Client: The target is the SCP2 domain-containing protein from Chlorarachniophyceae. The binder is an antibody Fv with a heavy chain (HC) and a light chain (LC), and residues are numbered sequentially along each chain.

Target sequence: MCGLFSGLKSDKIFALMQMGIKAQGEDLVKKIKAVFRFDITKKGKTVKYWLVDLKNGSGKIEEAKKTTKAQCTIKISDRNFAKLMKGTLNPMTAFTTGAVKVTGNVMLAMKLQKLTKLVKQAAPMSKL

Starting design, the first incumbent: VH: EVQLVESGGGLVKPGGSLKLSCAASGFTFSDYSMSWVRQTPEKRLEWVAMISNVGNPTYYPDSVKGRFTISRDNAKNTLYLQMSSLRSEDTAMYYCARLGREGSYDYWGQGTLVTVSS VL: DIQMTQSPASQSASLGESVTITCLASQTIDDDLAWYQQKPGKSPQLLIYAASELEDGVPSRFSGSGSGTKFSFKISSLQAEDFVSYYCQQFTGIRATFGGGTKLEIK

Computed backbone of the complex, before any changes:
Amino acid sequence: MCGLFSGLKSDKIFALMQMGIKAQGEDLVKKIKAVFRFDITKKGKTVKYWLVDLKNGSGKIEEAKKTTKAQCTIKISDRNFAKLMKGTLNPMTAFTTGAVKVTGNVMLAMKLQKLTKLVKQAAPMSKL
Amino acid sequence: EVQLVESGGGLVKPGGSLKLSCAASGFTFSDYSMSWVRQTPEKRLEWVAMISNVGNPTYYPDSVKGRFTISRDNAKNTLYLQMSSLRSEDTAMYYCARLGREGSYDYWGQGTLVTVSS
Amino acid sequence: DIQMTQSPASQSASLGESVTITCLASQTIDDDLAWYQQKPGKSPQLLIYAASELEDGVPSRFSGSGSGTKFSFKISSLQAEDFVSYYCQQFTGIRATFGGGTKLEIK
Repeated sequence: MCGLFSGLKSDKIFALMQMGIKAQGEDLVKKIKAVFRFDITKKGKTVKYWLVDLKNGSGKIEEAKKTTKAQCTIKISDRNFAKLMKGTLNPMTAFTTGAVKVTGNVMLAMKLQKLTKLVKQAAPMSKL
Repeated sequence: EVQLVESGGGLVKPGGSLKLSCAASGFTFSDYSMSWVRQTPEKRLEWVAMISNVGNPTYYPDSVKGRFTISRDNAKNTLYLQMSSLRSEDTAMYYCARLGREGSYDYWGQGTLVTVSS
Repeated sequence: DIQMTQSPASQSASLGESVTITCLASQTIDDDLAWYQQKPGKSPQLLIYAASELEDGVPSRFSGSGSGTKFSFKISSLQAEDFVSYYCQQFTGIRATFGGGTKLEIK
């Protein structure tokens, strides 16, 4: 067991993404060149923040704070984040319906599909 | 307190036009996508238009596409539905509804009645 | 479009009883299902989202379950105010569709 999870579906997914970045971080940094913050919500309230730094070095994913700066901030519920990473929620639908709120450099959010494809190929989300 | 208040309903003849308004308060209107949903005299609920938080894109079912136009003015916290070429089957109570972050309609207005009759 | 088949169309029951309402989706909608209550002369009010999650302030006697194509809504101890209409709604994409509704009547 790789530490304690807070009961969020996103915790397991970010752990998988941390593994993927350790293995392929330099390539991801070259392809994405951006710093993201994920604000994970439950029942309308933000319950956890994650930094996804794919601009500097070989990349880094770590738990963050509300005050952590990023070029693009993604607010999404724990449930919908899991669906987005499983590929059962279309990113365009999520943006249009407001299931995801993007602030900062919105154009950088388009690059998140590269990350979701990598995570999907690395492990089926049903095993988490 | 989230409030959505519709207005502009009334009696109109077939082929006529009508513009509905929905005044929003108690939340940051420009953060939310919005829909119009109607309830027929038979009590069926039907989605009729959706607009993103920034005003585009917009979406419609085939039954109203080309006749209805959803729009918003984020500076005035107001949602609109322009209806044209109205038909008797458009007779309904029209609700404005907010899309919540989870994807369901978490707040609804009281509705405004549109009656299309000869 | 995804068709939602809601049953029964009406149901009679007594105070304190439990009732179950069913919605069937014509294709999988995962857990993207909501249940609404509508009192006479009022707009619908969200009770349950994500098939089973109670909206804040909704009494615990209401519950929902299911995923995929089959969903259930249950009221465990009927109160007088519960004898109103209920609707399911899928929200798996942009094109929301609703069940036909269930009118709950006191016996």

Consultant: Structures and binding effects here are all computed; nothing has been measured.

Client: First step, on the starting design: does LC D56E favour binding or disfavour it?

Consultant: Neither, it seems, from the prediction, so the incumbent stays. LC Asp56 is in CDR-L2 and makes no lasting contact with the target; Glu56 makes none either. The change also keeps the negative charge, so a neutral result is unsurprising.

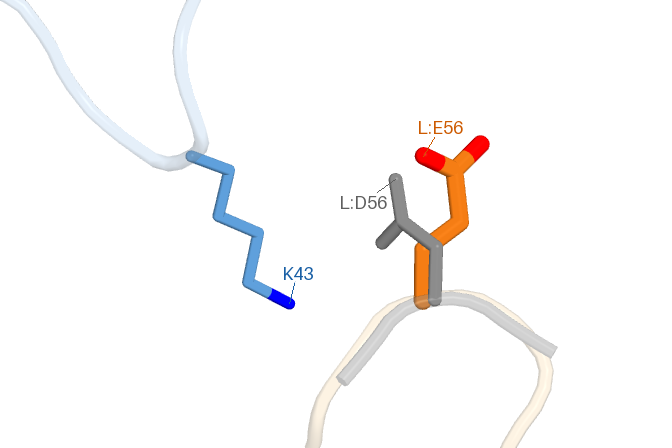
Close-up of LC D56E, with the old side chain gray, the new one orange and target Lys43 blue. In every panel, a dashed line is a polar contact in that particular model; only those that persist from model to model count as bonds in the text.

Client: Next, on the same incumbent, state whether LC F91Y is favourable or unfavourable for binding.

Consultant: Neither; it is predicted to be neutral, and Phe91 is kept. This CDR-L3 residue only grazes target Arg79, and Tyr91 does the same. The aromatic ring remains and the added hydroxyl finds no partner, which probably explains the result. Elsewhere, HC Arg101 now sits near target Lys101, a pairing of like charges.

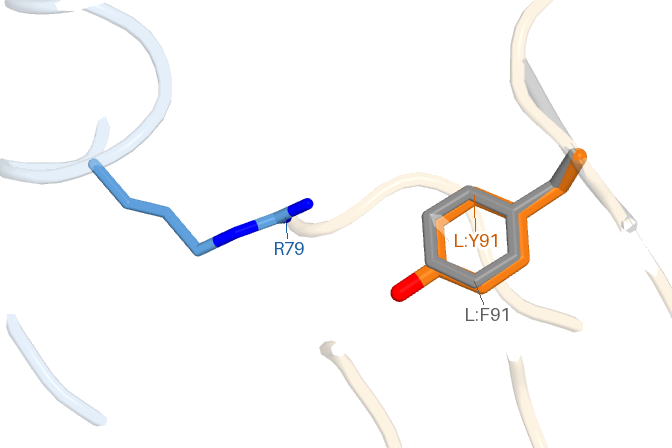
Close-up of LC F91Y beside target Arg79.

Client: Does HC S52Y strengthen how the binder holds onto the target?

Consultant: No, binding is predicted to get far weaker, and Ser52 stays. In the incumbent this small CDR-H2 residue rests against target Thr96. With Tyr52 the model no longer places the binder reliably, so there are no new contacts to read. A plausible reason is size: a bulky ring may not fit where serine sits so close to the target.

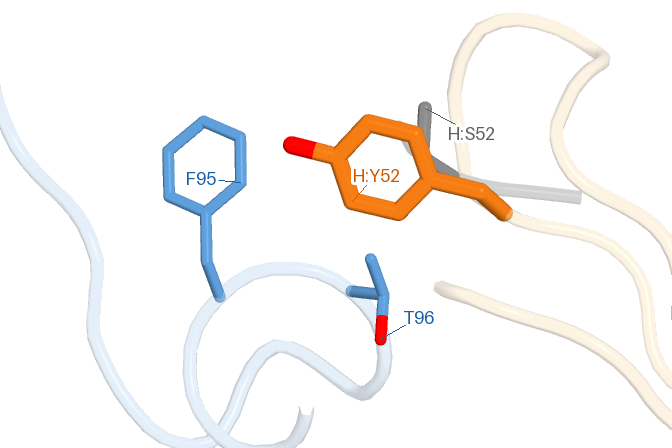
Close-up of HC S52Y near target Phe95 and Thr96.

Client: True or false: compared with the incumbent, HC N53W changes binding to the target very little.

Consultant: False; binding is predicted to improve, so Trp53 is carried forward. Asn53, also in CDR-H2, has no lasting contact. Trp53 lies against target Phe95, Gly98 and Lys101, and its side chain hydrogen-bonds to the backbone of Phe95. Nearby, the side chains of HC Ser33 and Ser52 gain hydrogen bonds to the backbones of target Thr97 and Thr96, and the backbone of HC Asp31 gains one to Lys101. The large aromatic surface likely suits this patch.

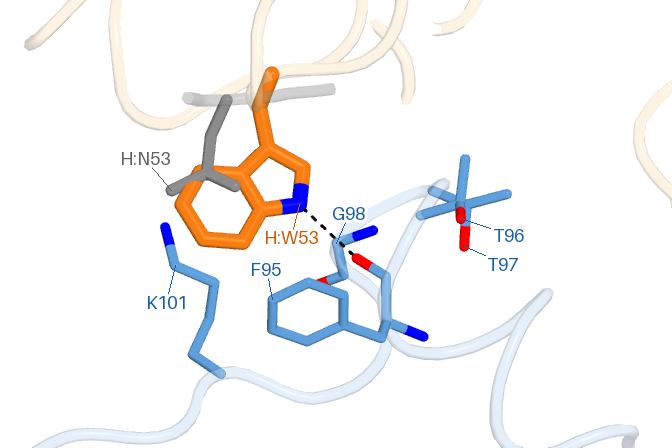
Close-up of HC N53W among target Phe95, Thr96, Thr97, Gly98 and Lys101.

Client: With Trp53 in place, does HC R101M leave binding unchanged?

Consultant: No, binding is predicted to go up, and Met101 joins the incumbent. In CDR-H3, Arg101 has its positive charge close to that of target Lys101. Met101 instead rests on target Lys75 and Ile76, while its backbone keeps the hydrogen bond to Asn80. Removing the like-charge pairing probably helps, even though HC Asp31 loses its salt bridge with Lys101.

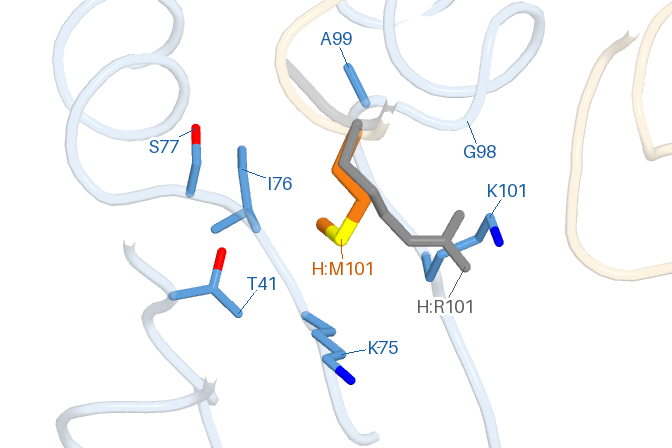
Close-up of HC R101M near target Lys75, Ile76, Ser77 and Lys101.

Client: Does LC S52D confer improved recognition of the target?

Consultant: No; recognition is predicted to be unaffected, and Ser52 of the light chain stays. Neither Ser52 nor Asp52, in CDR-L2, has a lasting target contact, so the new negative charge has nothing to pair with. LC Ile94 does come to rest on target Thr93, with no visible benefit.

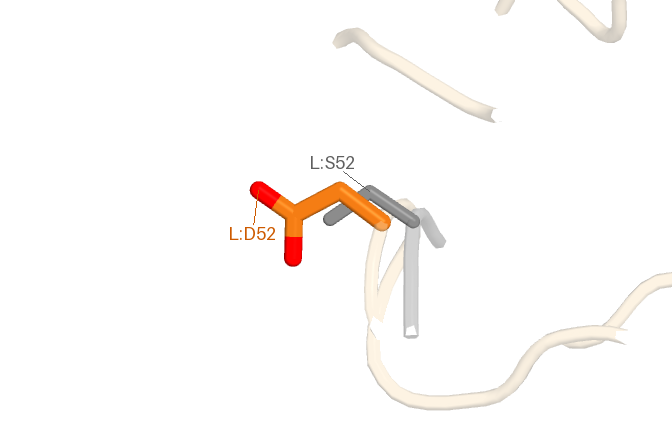
Close-up of LC S52D, with no target residue close enough to be drawn.

Client: Now four changes together on the incumbent: does HC L99I + LC D30M + LC D32Y + LC I94T favour binding or disfavour it?

Consultant: It is predicted to disfavour it, by a large margin, and all four are dropped. In CDR-L1, Asp30 gives up its salt bridge with target Lys83, and Met30 merely brushes Thr88. Asp32 gives up salt bridges with Arg79 and Lys83, though Tyr32 hydrogen-bonds to Asn80 and lies against Lys83. In CDR-H3, Ile99 touches target Thr97 less than Leu99 does; in CDR-L3, position 94 is marginal before and after. Losing two acids opposite basic residues could account for much of the drop, but the step cannot divide the blame.

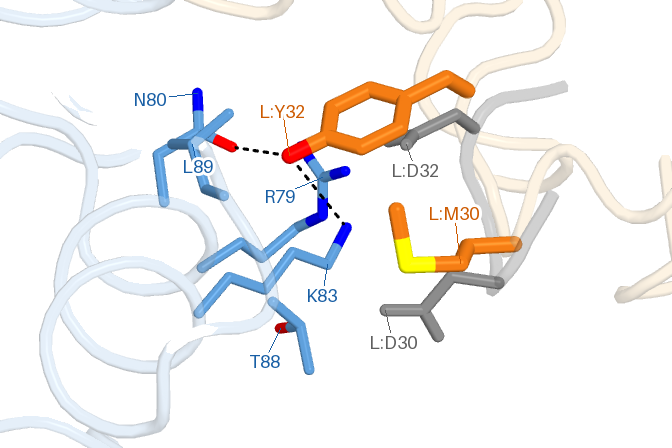
Close-up of LC D32Y + LC D30M near target Arg79, Asn80, Lys83, Thr88 and Leu89.

Client: State whether HC S33N is favourable or unfavourable for binding.

Consultant: Unfavourable, and strongly so in the prediction; Ser33 is retained. In CDR-H1, its side chain hydrogen-bonds to the backbones of target Thr96 and Thr97, and it sits snugly against Thr97. With Asn33 the modelled placement becomes unreliable. Asparagine is polar too, so its larger size is the likelier problem.

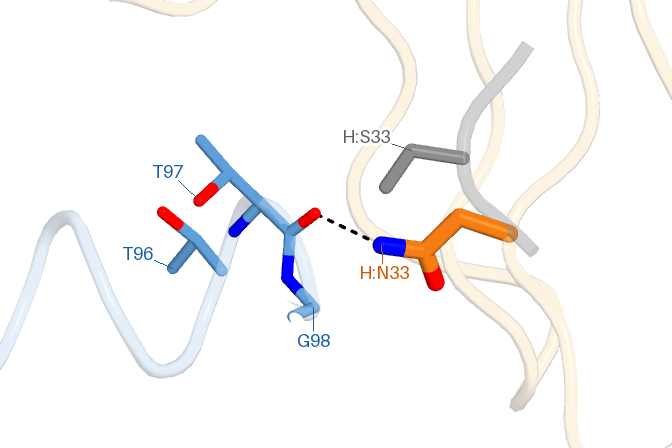
Close-up of HC S33N near target Thr96, Thr97 and Gly98.

Client: Does HC V54I strengthen how the binder holds onto the target?

Consultant: No, binding is predicted to stay roughly where it was, and Val54 remains. Both side chains, in CDR-H2, rest on target Phe95. One greasy branched residue replaces another, so the contact is probably much the same.

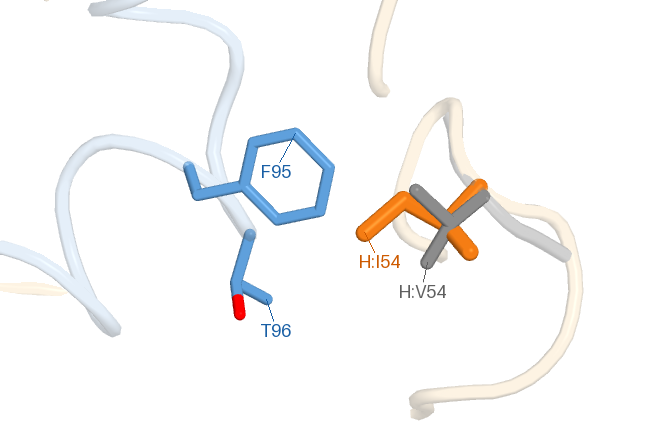
Close-up of HC V54I near target Phe95 and Thr96.

Client: True or false: compared with the incumbent, HC Y32W + HC G55N + HC G100D + HC G103F changes binding to the target very little.

Consultant: False; binding is predicted to improve, and all four are carried forward. Trp32, in CDR-H1, now lies against target Lys101, where Tyr32 had no lasting contact. Phe103, in CDR-H3, covers target Leu89, Thr97 and Ala99, which Gly103 left untouched. Asn55 and Asp100 make no lasting contact, like the glycines they replace. Around them, HC Met101 reaches Lys101, and LC Phe91 and Ile94 settle on Thr97 and Thr96, while HC Met50 leaves Thr97. The added aromatic surface is the likeliest source of the gain, though the four are not separated.

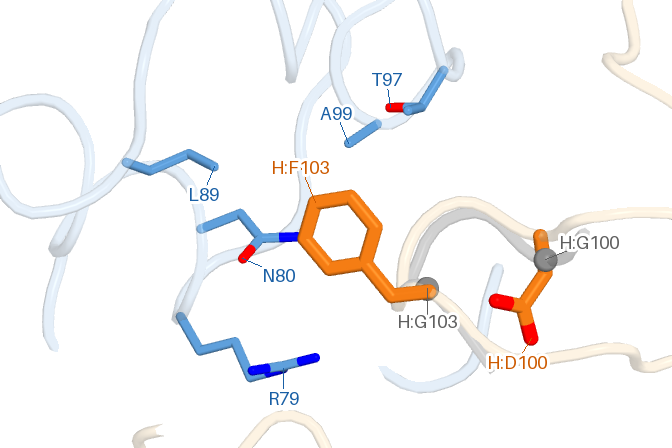
Close-up of HC G103F + HC G100D near target Arg79, Asn80, Leu89, Thr97 and Ala99.

Client: On that incumbent, does HC F103Y + LC D32R + LC A50P + LC F91I leave binding unchanged?

Consultant: No, binding is predicted to go down, and none of the four is kept. Tyr103 holds all of Phe103's contacts and adds a hydrogen bond to target Thr97. Pro50, in CDR-L2, still rests on Arg79, as Ala50 does. By contrast, LC Arg32 swaps two salt bridges for a like charge near target Lys83, and LC Ile91 loses Phe91's contact with Thr97. The charge reversal is a natural suspect, but the step does not isolate it.

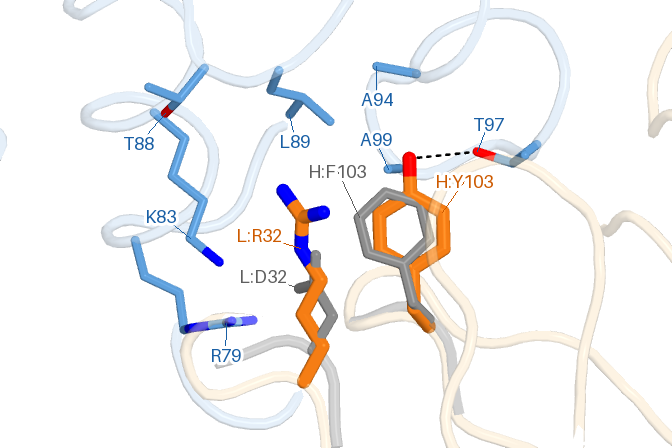
Close-up of HC F103Y + LC D32R near target Arg79, Lys83, Leu89, Thr97 and Ala99.

Client: Does HC E102S confer improved recognition of the target?

Consultant: No, recognition is predicted to worsen, and Glu102 stays. In CDR-H3, Glu102 forms a salt bridge with target Arg79, a hydrogen bond to Ser77 and a backbone hydrogen bond to Arg79. Ser102 has only a slight touch on Arg79, and HC Trp32 also comes away from Lys101. Serine has no charge to offer the arginine, which likely matters here.

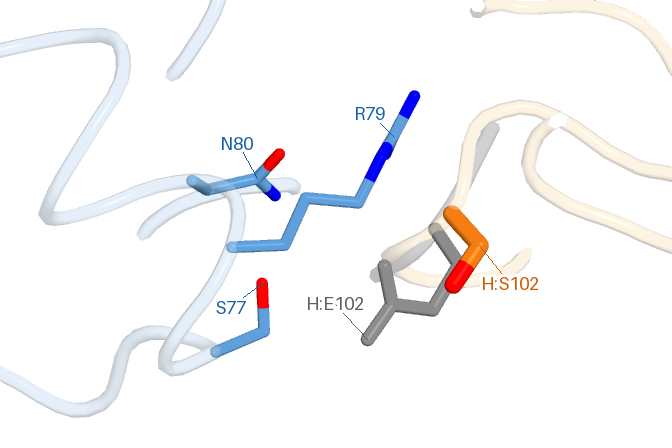
Close-up of HC E102S near target Ser77, Arg79 and Asn80.

Client: Does HC W32F + HC E102P + LC D30P + LC D32E favour binding or disfavour it?

Consultant: It is predicted to disfavour it, heavily, and the incumbent is unchanged. At stake are Trp32's contact with target Lys101, Glu102's bonds to Ser77 and Arg79, and the salt bridges of LC Asp30 and Asp32 with Lys83, Asp32 also pairing with Arg79. The modelled placement is too uncertain to show what replaces them. Pro102 and LC Pro30 both remove an acid facing basic residues, a probable handicap, but no single change can be blamed.

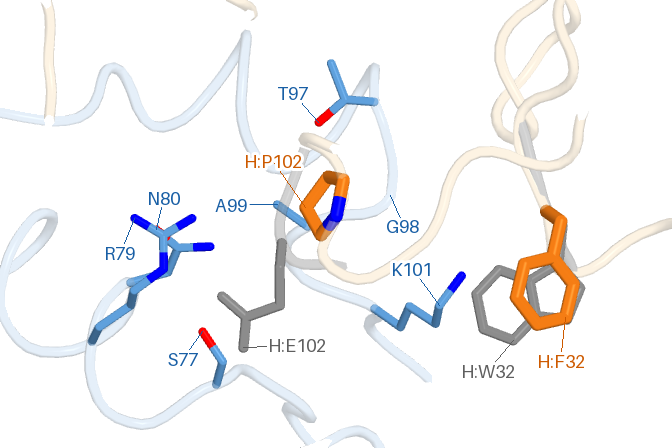
Close-up of HC E102P + HC W32F, laid onto the earlier design's pose, near target Ser77, Arg79, Asn80 and Lys101.

Client: State whether HC S33L + HC W53H + HC F103L + LC A50E is favourable or unfavourable for binding.

Consultant: Unfavourable, again by a large margin in the prediction, and all four are rejected. Ser33 bonds to the backbones of target Thr96 and Thr97; Trp53 covers Phe95, Gly98 and Lys101; Phe103 covers Leu89, Thr97 and Ala99; LC Ala50 rests on Arg79. With the changes, no reliable placement emerges. Leu33 cannot make serine's side-chain hydrogen bonds, and two large aromatic surfaces shrink, so a loss is plausible, with the shares unknown.

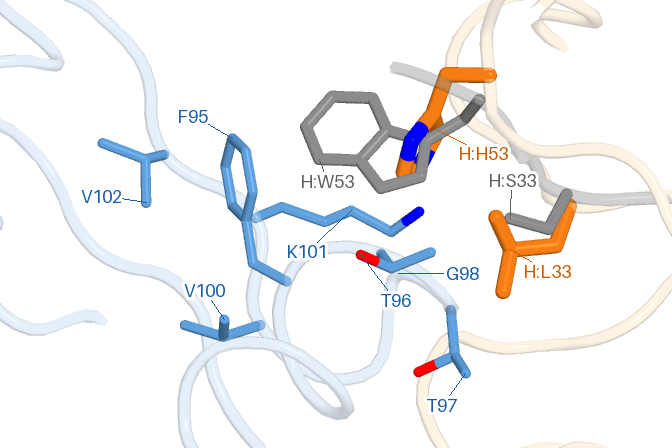
Close-up of HC W53H + HC S33L, laid onto the earlier design's pose, near target Phe95, Thr96, Thr97, Gly98 and Lys101.

Client: Which design stands at the end?

Consultant: The incumbent with HC Y32W + N53W + G55N + G100D + R101M + G103F, its light chain unchanged. It is predicted to bind far better than the starting design.

Best design: VH: EVQLVESGGGLVKPGGSLKLSCAASGFTFSDWSMSWVRQTPEKRLEWVAMISWVNNPTYYPDSVKGRFTISRDNAKNTLYLQMSSLRSEDTAMYYCARLDMEFSYDYWGQGTLVTVSS VL: DIQMTQSPASQSASLGESVTITCLASQTIDDDLAWYQQKPGKSPQLLIYAASELEDGVPSRFSGSGSGTKFSFKISSLQAEDFVSYYCQQFTGIRATFGGGTKLEIK

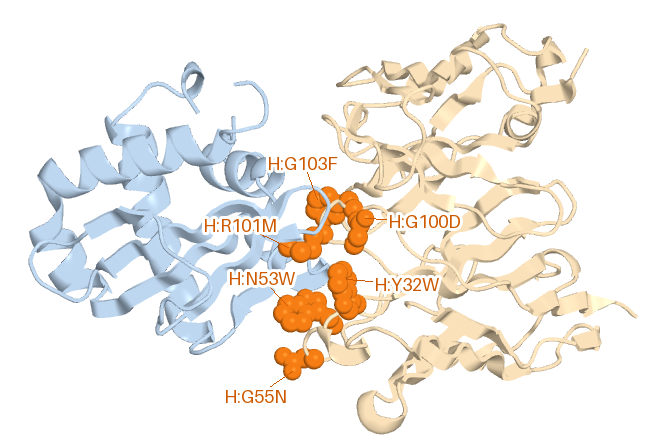
The whole complex, target pale blue and binder pale orange, with the side chains that differ from the start as orange spheres.

Client: So what does this target want from a binder?

Consultant: Around target Phe95 to Lys101, the predictions favor a broad aromatic at HC 53, where Trp gains on its own. They favor Trp32 and Phe103 too, though only as part of a group. HC 33 and 52 sit tight against the threonines and favor a small serine: Asn33 and Tyr52 each fail alone. HC 54 accepts Val or Ile.

At HC 101, uncharged Met is preferred to Arg, which sits near target Lys101. Facing Arg79 and Lys83, acids look right. Glu102 of the heavy chain has the clearest support, since Ser102 alone weakens predicted binding. LC Asp30 and Asp32 fit the same logic, but they were only ever changed in groups, and one losing group kept an acid at 32 as Glu.

What to avoid, then, is bulk at HC 33 and 52, positive charge beside the target's lysines, and giving up the acid at HC 102. LC 52 and 56 offer little leverage: the changes tried there leave predicted binding about the same.